# Side-chain variants of a minibinder against a Bacillales four helix bundle protein

Target, a four helix bundle protein from Bacillales (possibly one domain of it): MWVPDFRKNALYQRSLDLAHEVYRTVEEDGENIEETEAIQLRKRVVRITKKITHAIVQQNIKMKFKSLNEAKLELELLLKQVYKLCDKKRIDEFNGFNIDYYADQVIKLTNHYFGKYRKEKPSCKD

Starting minibinder, 69 residues: SDEFFQLVKQAFGDLNKETQLIFLKDLRKIFAEDGGNEASADLDAPIVAALDEMIPALADGSISMKPDD

Predicted complex (target, then binder):
């Protein structure tokens, strides 16, 4: 029986790379980051991973788009938090740029899959 | 299969064991909390089950996320 294999999907793989960078940053900079901020950073990035997984495996096209849009919103919130912590010198600037780089990769792939899924729904243009 | 473990191992193998455990527990928590919708529940449950096997095995040393030599 065929089951969608989200694990080989490039969008999922990039979301794991983003999660790695967030967890590495909390590991490296953790003495300078309040525990509540570290918890929120980690929670946001795993939520992004979940929304991307749902977008890949969800068969309902409207729910695919909803999950992708929710992932993009969480990406923006993650970056806003990262920038604030960089401004306060709680996160090293290089680590902040690195998280931004991988978040941008996930955003670009999210947009790519948005276009792909629109083409894969022949009975409905939405 | 263990493809899920191998992807996490590839991505997180360079981080310390405490961080790896925190990640797996955070991932398990988020997939377990919002697994109520019918289509996603069919996927979320196997992911939670895989994490429930991986977390204690990593914690007690039965498995390792260090890269293979």
């Amino acid at each position: 029986m065929w089951v969608p294999d989200f694990r080989k999907n490039a969008l999922y793989q990039r979301s794991l790379d983003l999660a790695h960078e967030v967890y590495r940053t909390v590991e490296e900079d953790g003495e300078n980051i309040e525990e509540t901020e570290a918890i929120q950073l980690r929670k946001r990035v795993v939520r992004i991973t979940k929304k991307i997984t749902h977008a890949i495996v969800q068969q309902n096209i409207k729910m695919k788009f909803k999950s992708l849009n929710e992932a993009k919103l969480e990406l923006e919130l993650l970056l806003k938090q990262v920038y604030k912590l960089c401004d306060k010198k709680r996160i090293d600037e290089f680590n902040g740029f690195n998280i931004d780089y991988y978040a941008d990769q996930v955003i670009k792939l999210t947009n790519h899959y948005f276009g792909k899924y629109r083409k894969e729904k022949p009975s409905c243009k939405d | 299969s263990d493809e899920f473990f191998q992807l996490v191992k590839q991505a997180f193998g360079d981080l310390n064991k405490e961080t790896q455990l925190i990640f797996l527990k955070d991932l398990r928590k988020i997939f377990a909390e919002d697994g109520g919708n019918e289509a996603s529940a069919d996927l979320d449950a196997p992911i939670v089950a895989a994490l429930d096997e991986m977390i204690p095995a990593l914690a007690d040393g039965s498995i390792s996320m260090k890269p293979d030599d």

The site was largely helical. Target Y23, V46, T53 and V57 offered packing surfaces amid polar H20 and H54, acidic E27, and basic R7, R42, R47 and K50. All structures and binding outcomes here were computed, with no affinity measurements behind them.

Each candidate was made from, and compared with, the best design so far, called the template. Residues belong to the binder unless assigned to the target.

## F4->L and L7->Q

In helix 1, F4 grazed target R7 and Y12, while L7 rested against both. The candidate was expected to be a stronger binder and became the template. L4 stayed peripheral, but Q7 hydrogen-bonded to the backbone of target R7, a plausible source of the gain.

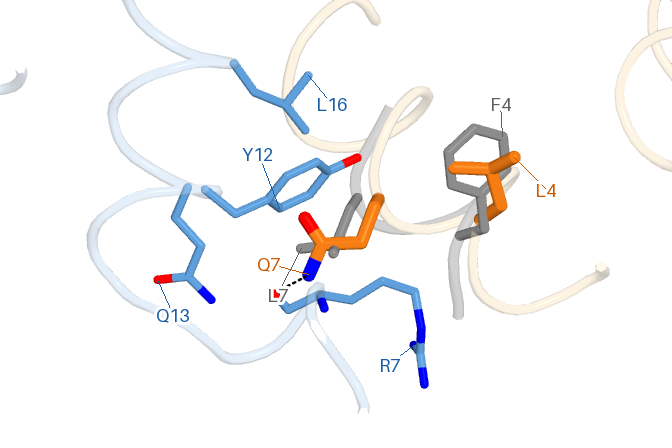
L7->Q and F4->L near target R7, Y12, Q13 and L16, with old side chains gray, new ones orange and target residues blue. Here and below, any dashes link polar atoms that lie close in one sampled model; the text follows the consensus of the predictions, so the two can differ.

## N16->Y and D26->V

Loop residue N16 hydrogen-bonded to target E27; D26, in helix 2, bonded to target Y23 and paired with target R42. The mutations were predicted to diminish binding greatly. In a shifted pose, Y16 met target D17 and H20, and V26 touched only target V46. Losing both sets of polar contacts probably unseated the binder.

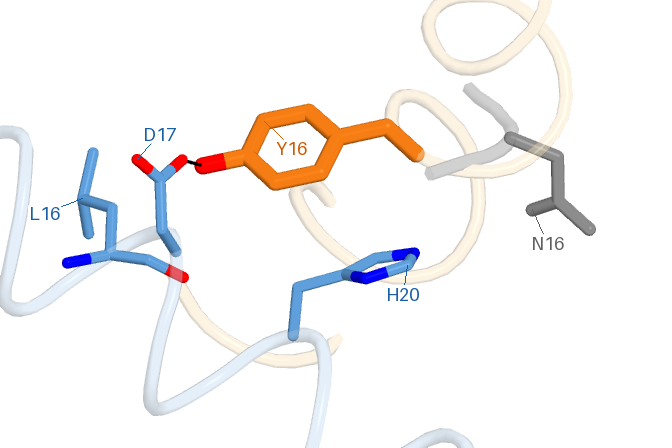
N16->Y near target L16, D17 and H20, with the old binder overlaid on the new pose.

## K29->D and G35->D

Neither K29 in helix 2 nor G35 in the following loop touched the target consistently. Together the aspartates were predicted to boost binding, and both were kept. D35 formed salt bridges with target K50 and K51, while D29 brushed target K43, which now paired with D26. Added negative charge likely suited this basic surface.

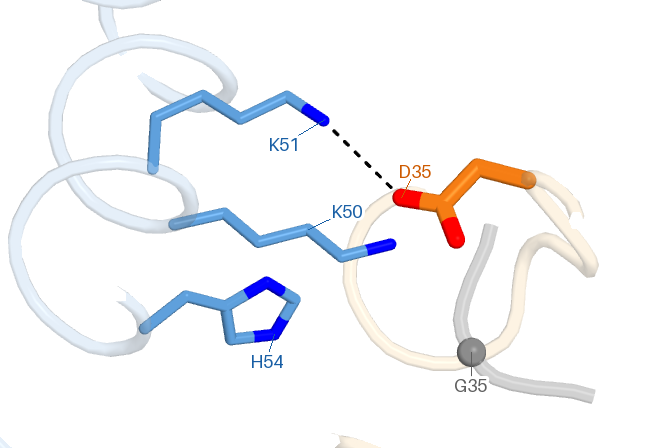
G35->D near target K50, K51 and H54, with the old binder overlaid on the new pose.

## E3->A, D26->I and D42->V

E3 in helix 1 grazed target R7, D26 bonded to target Y23, R42 and K43, and D42 in helix 3 touched target M1. A much weaker binder was expected. The pose changed, placing I26 against target A19, H20 and Y23; A3 brushed target W2, and V42 had no lasting partner. Removing the D26 network was a likely cause.

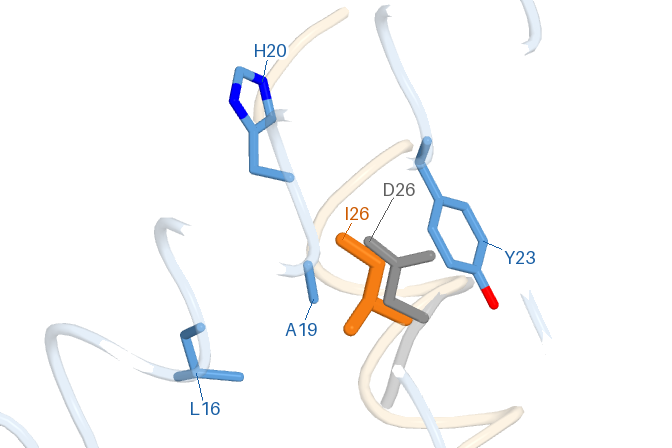
D26->I near target L16, A19, H20 and Y23, with the old binder overlaid on the new pose.

## L4->F, P46->E and K66->N

L4 lightly touched target R7 and Y12, P46 in helix 3 met target M1, and loop residue K66 had no stable contact. Predicted binding was essentially unchanged, so the template stood. F4 remained marginal, and neither E46 nor N66 engaged the target, suggesting that these positions contributed little.

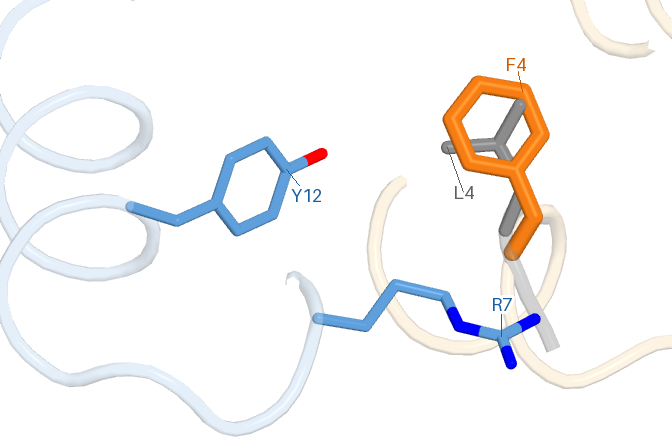
L4->F beside target R7 and Y12.

## I22->W, L43->S and I47->E

I22 in helix 2 lay against target R42; in helix 3, L43 covered target T53 and V57, and I47 met target F6. This candidate was expected to be a weaker binder. W22 and E47 kept their partners, and E47 added a salt bridge to target R7, but S43 lost target T53. Bulk at 22 or charge beside an aromatic ring may have cost more than the bridge returned.

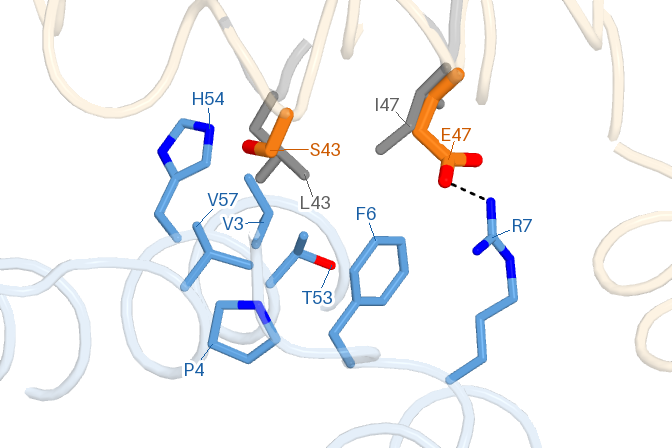
L43->S and I47->E near target F6, R7, T53 and V57.

## L4->F, E53->A and D69->Q

L4 skimmed target R7 and Y12, whereas E53 in helix 3 and terminal D69 had no persistent target partner. The combination was predicted to diminish binding. F4 settled against target R7, and A53 and Q69 stayed unengaged. These contacts did not explain the loss.

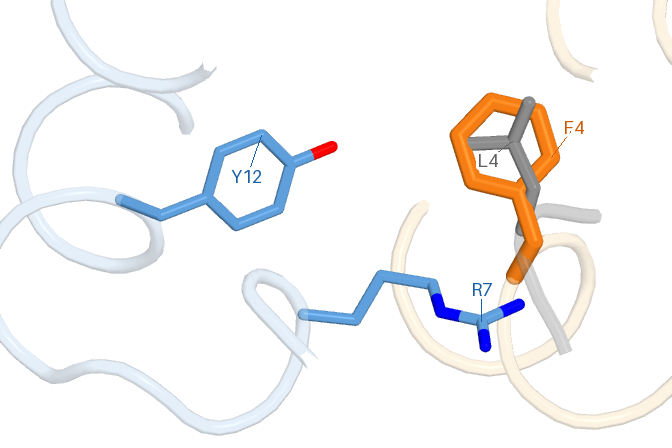
L4->F with target R7 and Y12.

## F12->W and S40->Y

F12 in helix 1 nestled among target L16, A19, H20 and Y23, and loop residue S40 touched target H54. Binding was predicted to diminish sharply. As the pose shifted, W12 lost target Y23 and bonded to the backbone of target L16, while Y40 reached target M63 and S67. Either larger ring may have been too bulky for the original fit.

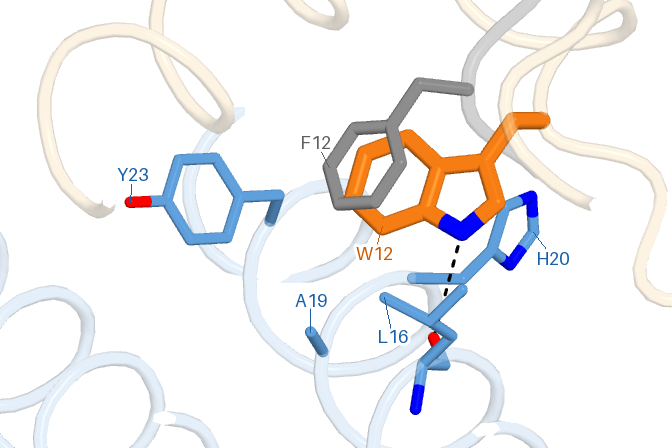
F12->W among target L16, A19, H20 and Y23.

## N16->S, S40->G and D44->N

N16 bonded to target E27, while S40 touched target H54 and D44 in helix 3 hydrogen-bonded to it. The candidate was expected to bind about as well as the template. S16 and N44 preserved the hydrogen bonding, which probably accounted for the tolerance, although G40 only skimmed target H54.

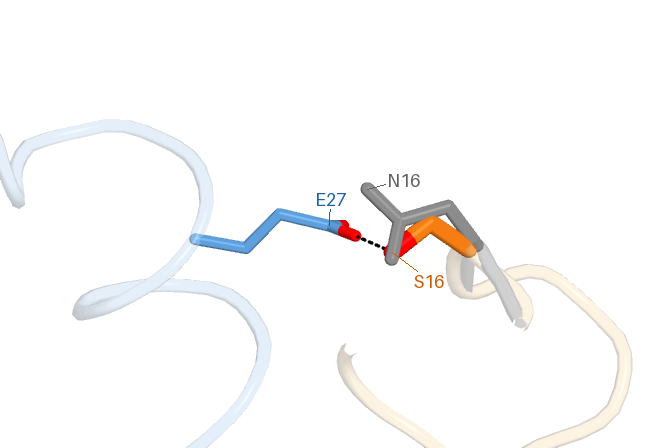
N16->S beside target E27.

## N16->R, E33->Q and L43->F

N16 engaged target E27, loop residue E33 paired with target R47, and L43 covered target T53 and V57. No appreciable change in binding was predicted. R16 retained the backbone hydrogen bond, Q33 exchanged the salt bridge for a backbone bond with target K50, and F43 additionally reached target V3 and F6. Gains and losses may have cancelled.

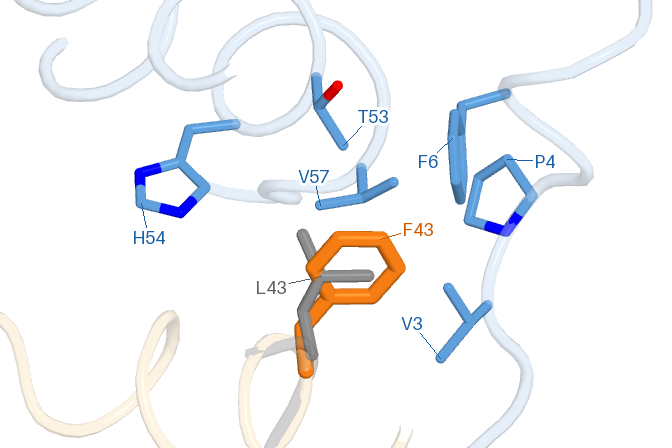
L43->F among target V3, F6, T53 and V57.

## A11->T and L43->D

A11 in helix 1 sat against target L16, and L43 against target T53 and V57. Expected binding stayed roughly level. T11 also reached target H20, while D43 kept only target V57. Position 43 apparently did not require a hydrophobic side chain, though T11 could have masked a cost.

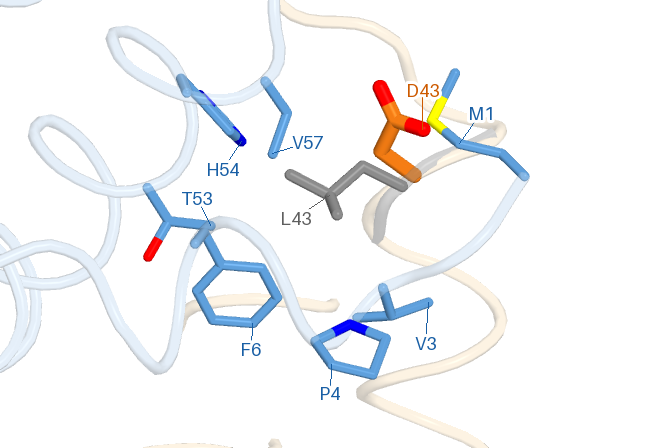
L43->D near target F6, T53, H54 and V57.

## N16->Y and T19->L

N16 and helix 2 residue T19 both hydrogen-bonded to target E27, and T19 also leaned on target Y23. The result was expected to be a far weaker binder. The pose shifted, with Y16 against target H20 and L19 against target H20 and R24. Neither held target E27, suggesting that those bonds had helped position the binder.

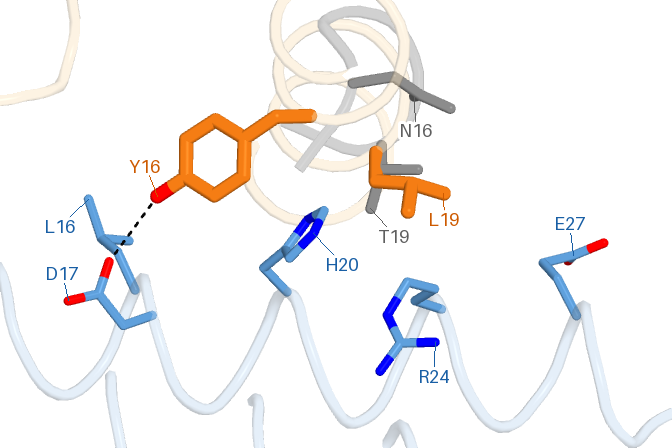
T19->L and N16->Y near target H20, R24 and E27, with the old binder overlaid on the new pose.

## T19->N and I30->Y

T19 contacted target Y23 and E27; I30 in helix 2 lay across target V46, R47 and K50. This pair was predicted to diminish binding substantially. Y30 kept those partners and added a hydrogen bond to target R47. N19 still bonded to target E27 but lost target Y23, and L15 and N16 lost contacts with target E27. A disturbed loop, or bulk at 30, may have been responsible.

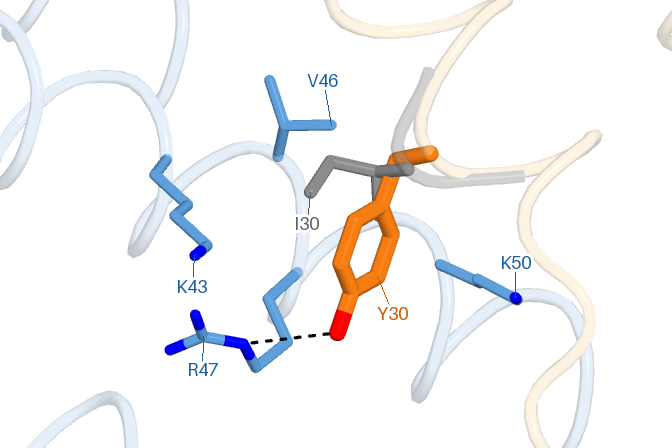
I30->Y among target K43, V46, R47 and K50.

## L4->Q and N16->D

L4 brushed target R7 and Y12, and N16 bonded to target E27 through both side chain and backbone. A weaker binder was expected. Q4 remained marginal, while D16 kept the backbone bond but put negative charge beside target E27. Repulsion was the likely penalty.

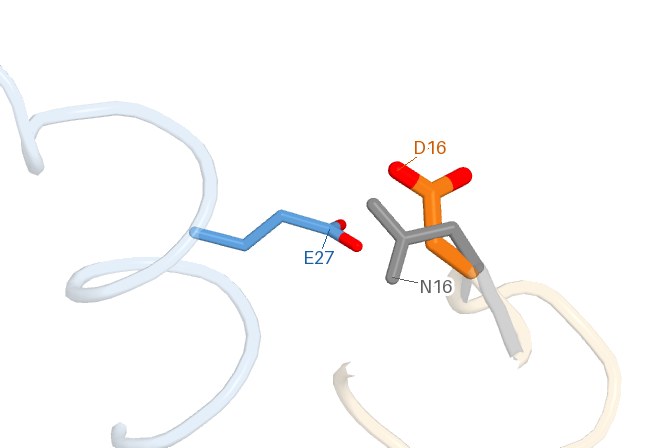
N16->D beside target E27.

## A11->G and A39->G

A11 touched target L16, and loop residue A39 grazed target Q58. The glycines were predicted to diminish binding. G11 left target L16 and only brushed target H20, while G39 had no regular contact. Lost packing and a more flexible helix 1 could both have contributed.

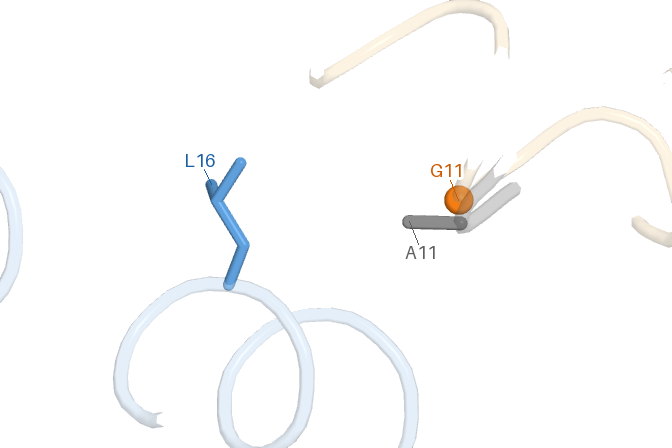
A11->G beside target L16.

## L4->Y, T19->V and F31->L

L4 skimmed target R7 and Y12, T19 engaged target Y23 and E27, and F31 in helix 2 rested on target K50 and T53. The candidate was expected to be a much weaker binder. In a shifted pose, Y4 grazed target Y101 and L31 met target K50 and H54. V19 kept target Y23 but lacked the hydroxyl that had bonded to target E27, a plausible cause that was not isolated.

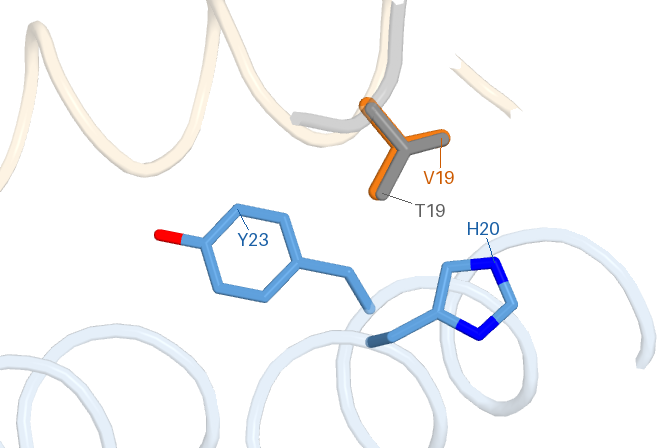
T19->V near target H20 and Y23, with the old binder overlaid on the new pose.

## A11->I, N16->S and I30->V

A11 met target L16, N16 bonded to target E27, and I30 spanned target V46, R47 and K50. The mutations were predicted to leave binding much as it was. Each replacement retained those partners, and I11 added target H20. Preserving the chemical character of each position probably maintained the fit.

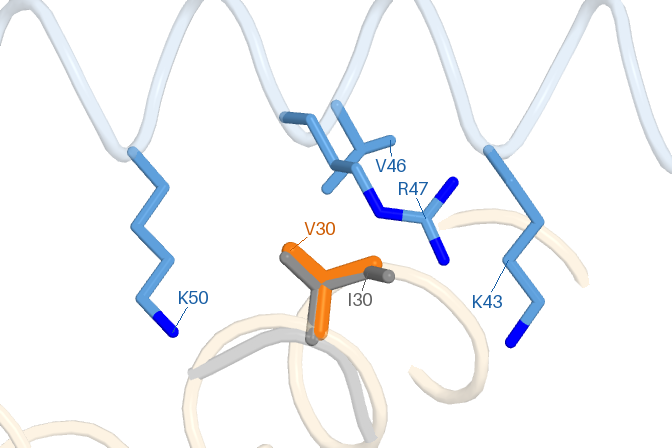
I30->V among target K43, V46, R47 and K50.

## N16->H, D26->P and L27->E

N16 held target E27, D26 bonded to target Y23, R42 and K43, and L27 in helix 2 abutted target V46. Binding was predicted to diminish severely. No reliable pose emerged, so new contacts could not be assigned. Proline may have disrupted helix 2, and glutamate would have put charge at a nonpolar contact.

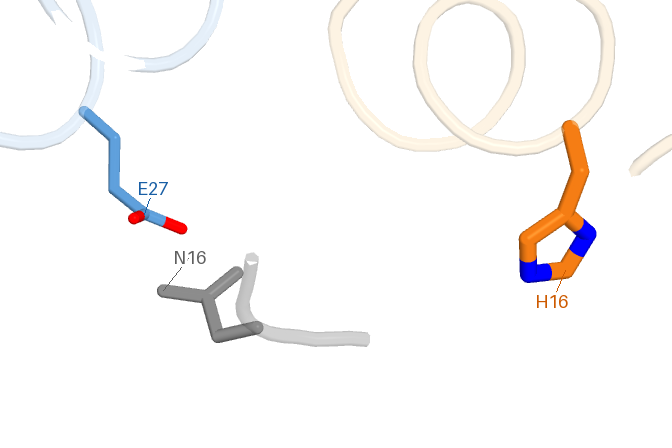
N16->H near target E27, with the variant overlaid on the template's pose.

## V8->L, S40->V and P46->T

V8 in helix 1 had no consistent target contact, S40 touched target H54, and P46 met target M1. This candidate was expected to be a stronger binder and replaced the template. L8 reached target L16, V40 lay against target H54 and Q58, and T46 was unengaged. Q7 also gained a hydrogen bond to target Y12. Modestly extended nonpolar packing probably helped.

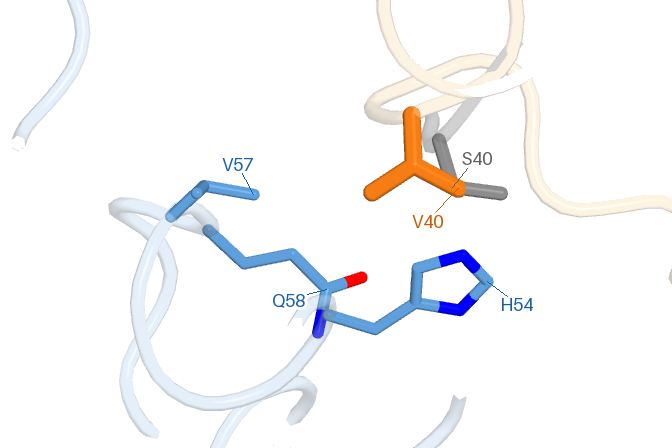
S40->V near target H54, V57 and Q58.

## The final design

The best design carried F4->L, L7->Q, V8->L, K29->D, G35->D, S40->V and P46->T, and was expected to be a far stronger binder than the start.

Final sequence: SDELFQQLKQAFGDLNKETQLIFLKDLRDIFAEDDGNEAVADLDATIVAALDEMIPALADGSISMKPDD

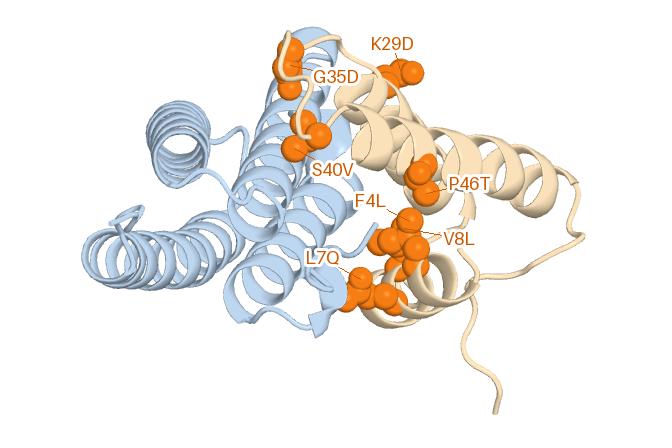
The final complex, with the target pale blue, the binder pale orange and side chains differing from the start as orange spheres.

## What the predictions favored

The predictions favored two polar anchors: T19, hydrogen-bonded to target E27, and D26, linked to target Y23, R42 and K43. Every candidate replacing either was expected to be a much weaker binder, although each carried other mutations too. Nearby, position 16 accommodated asparagine, serine or arginine. Aspartates at 29 and 35 together suited target K43, K50 and K51.

Nonpolar packing surrounded these bonds: F12, L15 and F23 around target Y23, L27 and isoleucine or valine at 30 on target V46, and F31 on target K50 and T53. The favored combinations also placed glutamine at 7 beside target R7 and Y12, leucine at 8 against target L16, and valine at 40 against target H54 and Q58. Position 43 tolerated varied chemistry.

With the caveat that no mutation was tested alone, the predictions argued against nonpolar replacements for the anchors, aspartate or tyrosine at 16, glycine at 11, and bulkier aromatic side chains at 12, 30 or 40.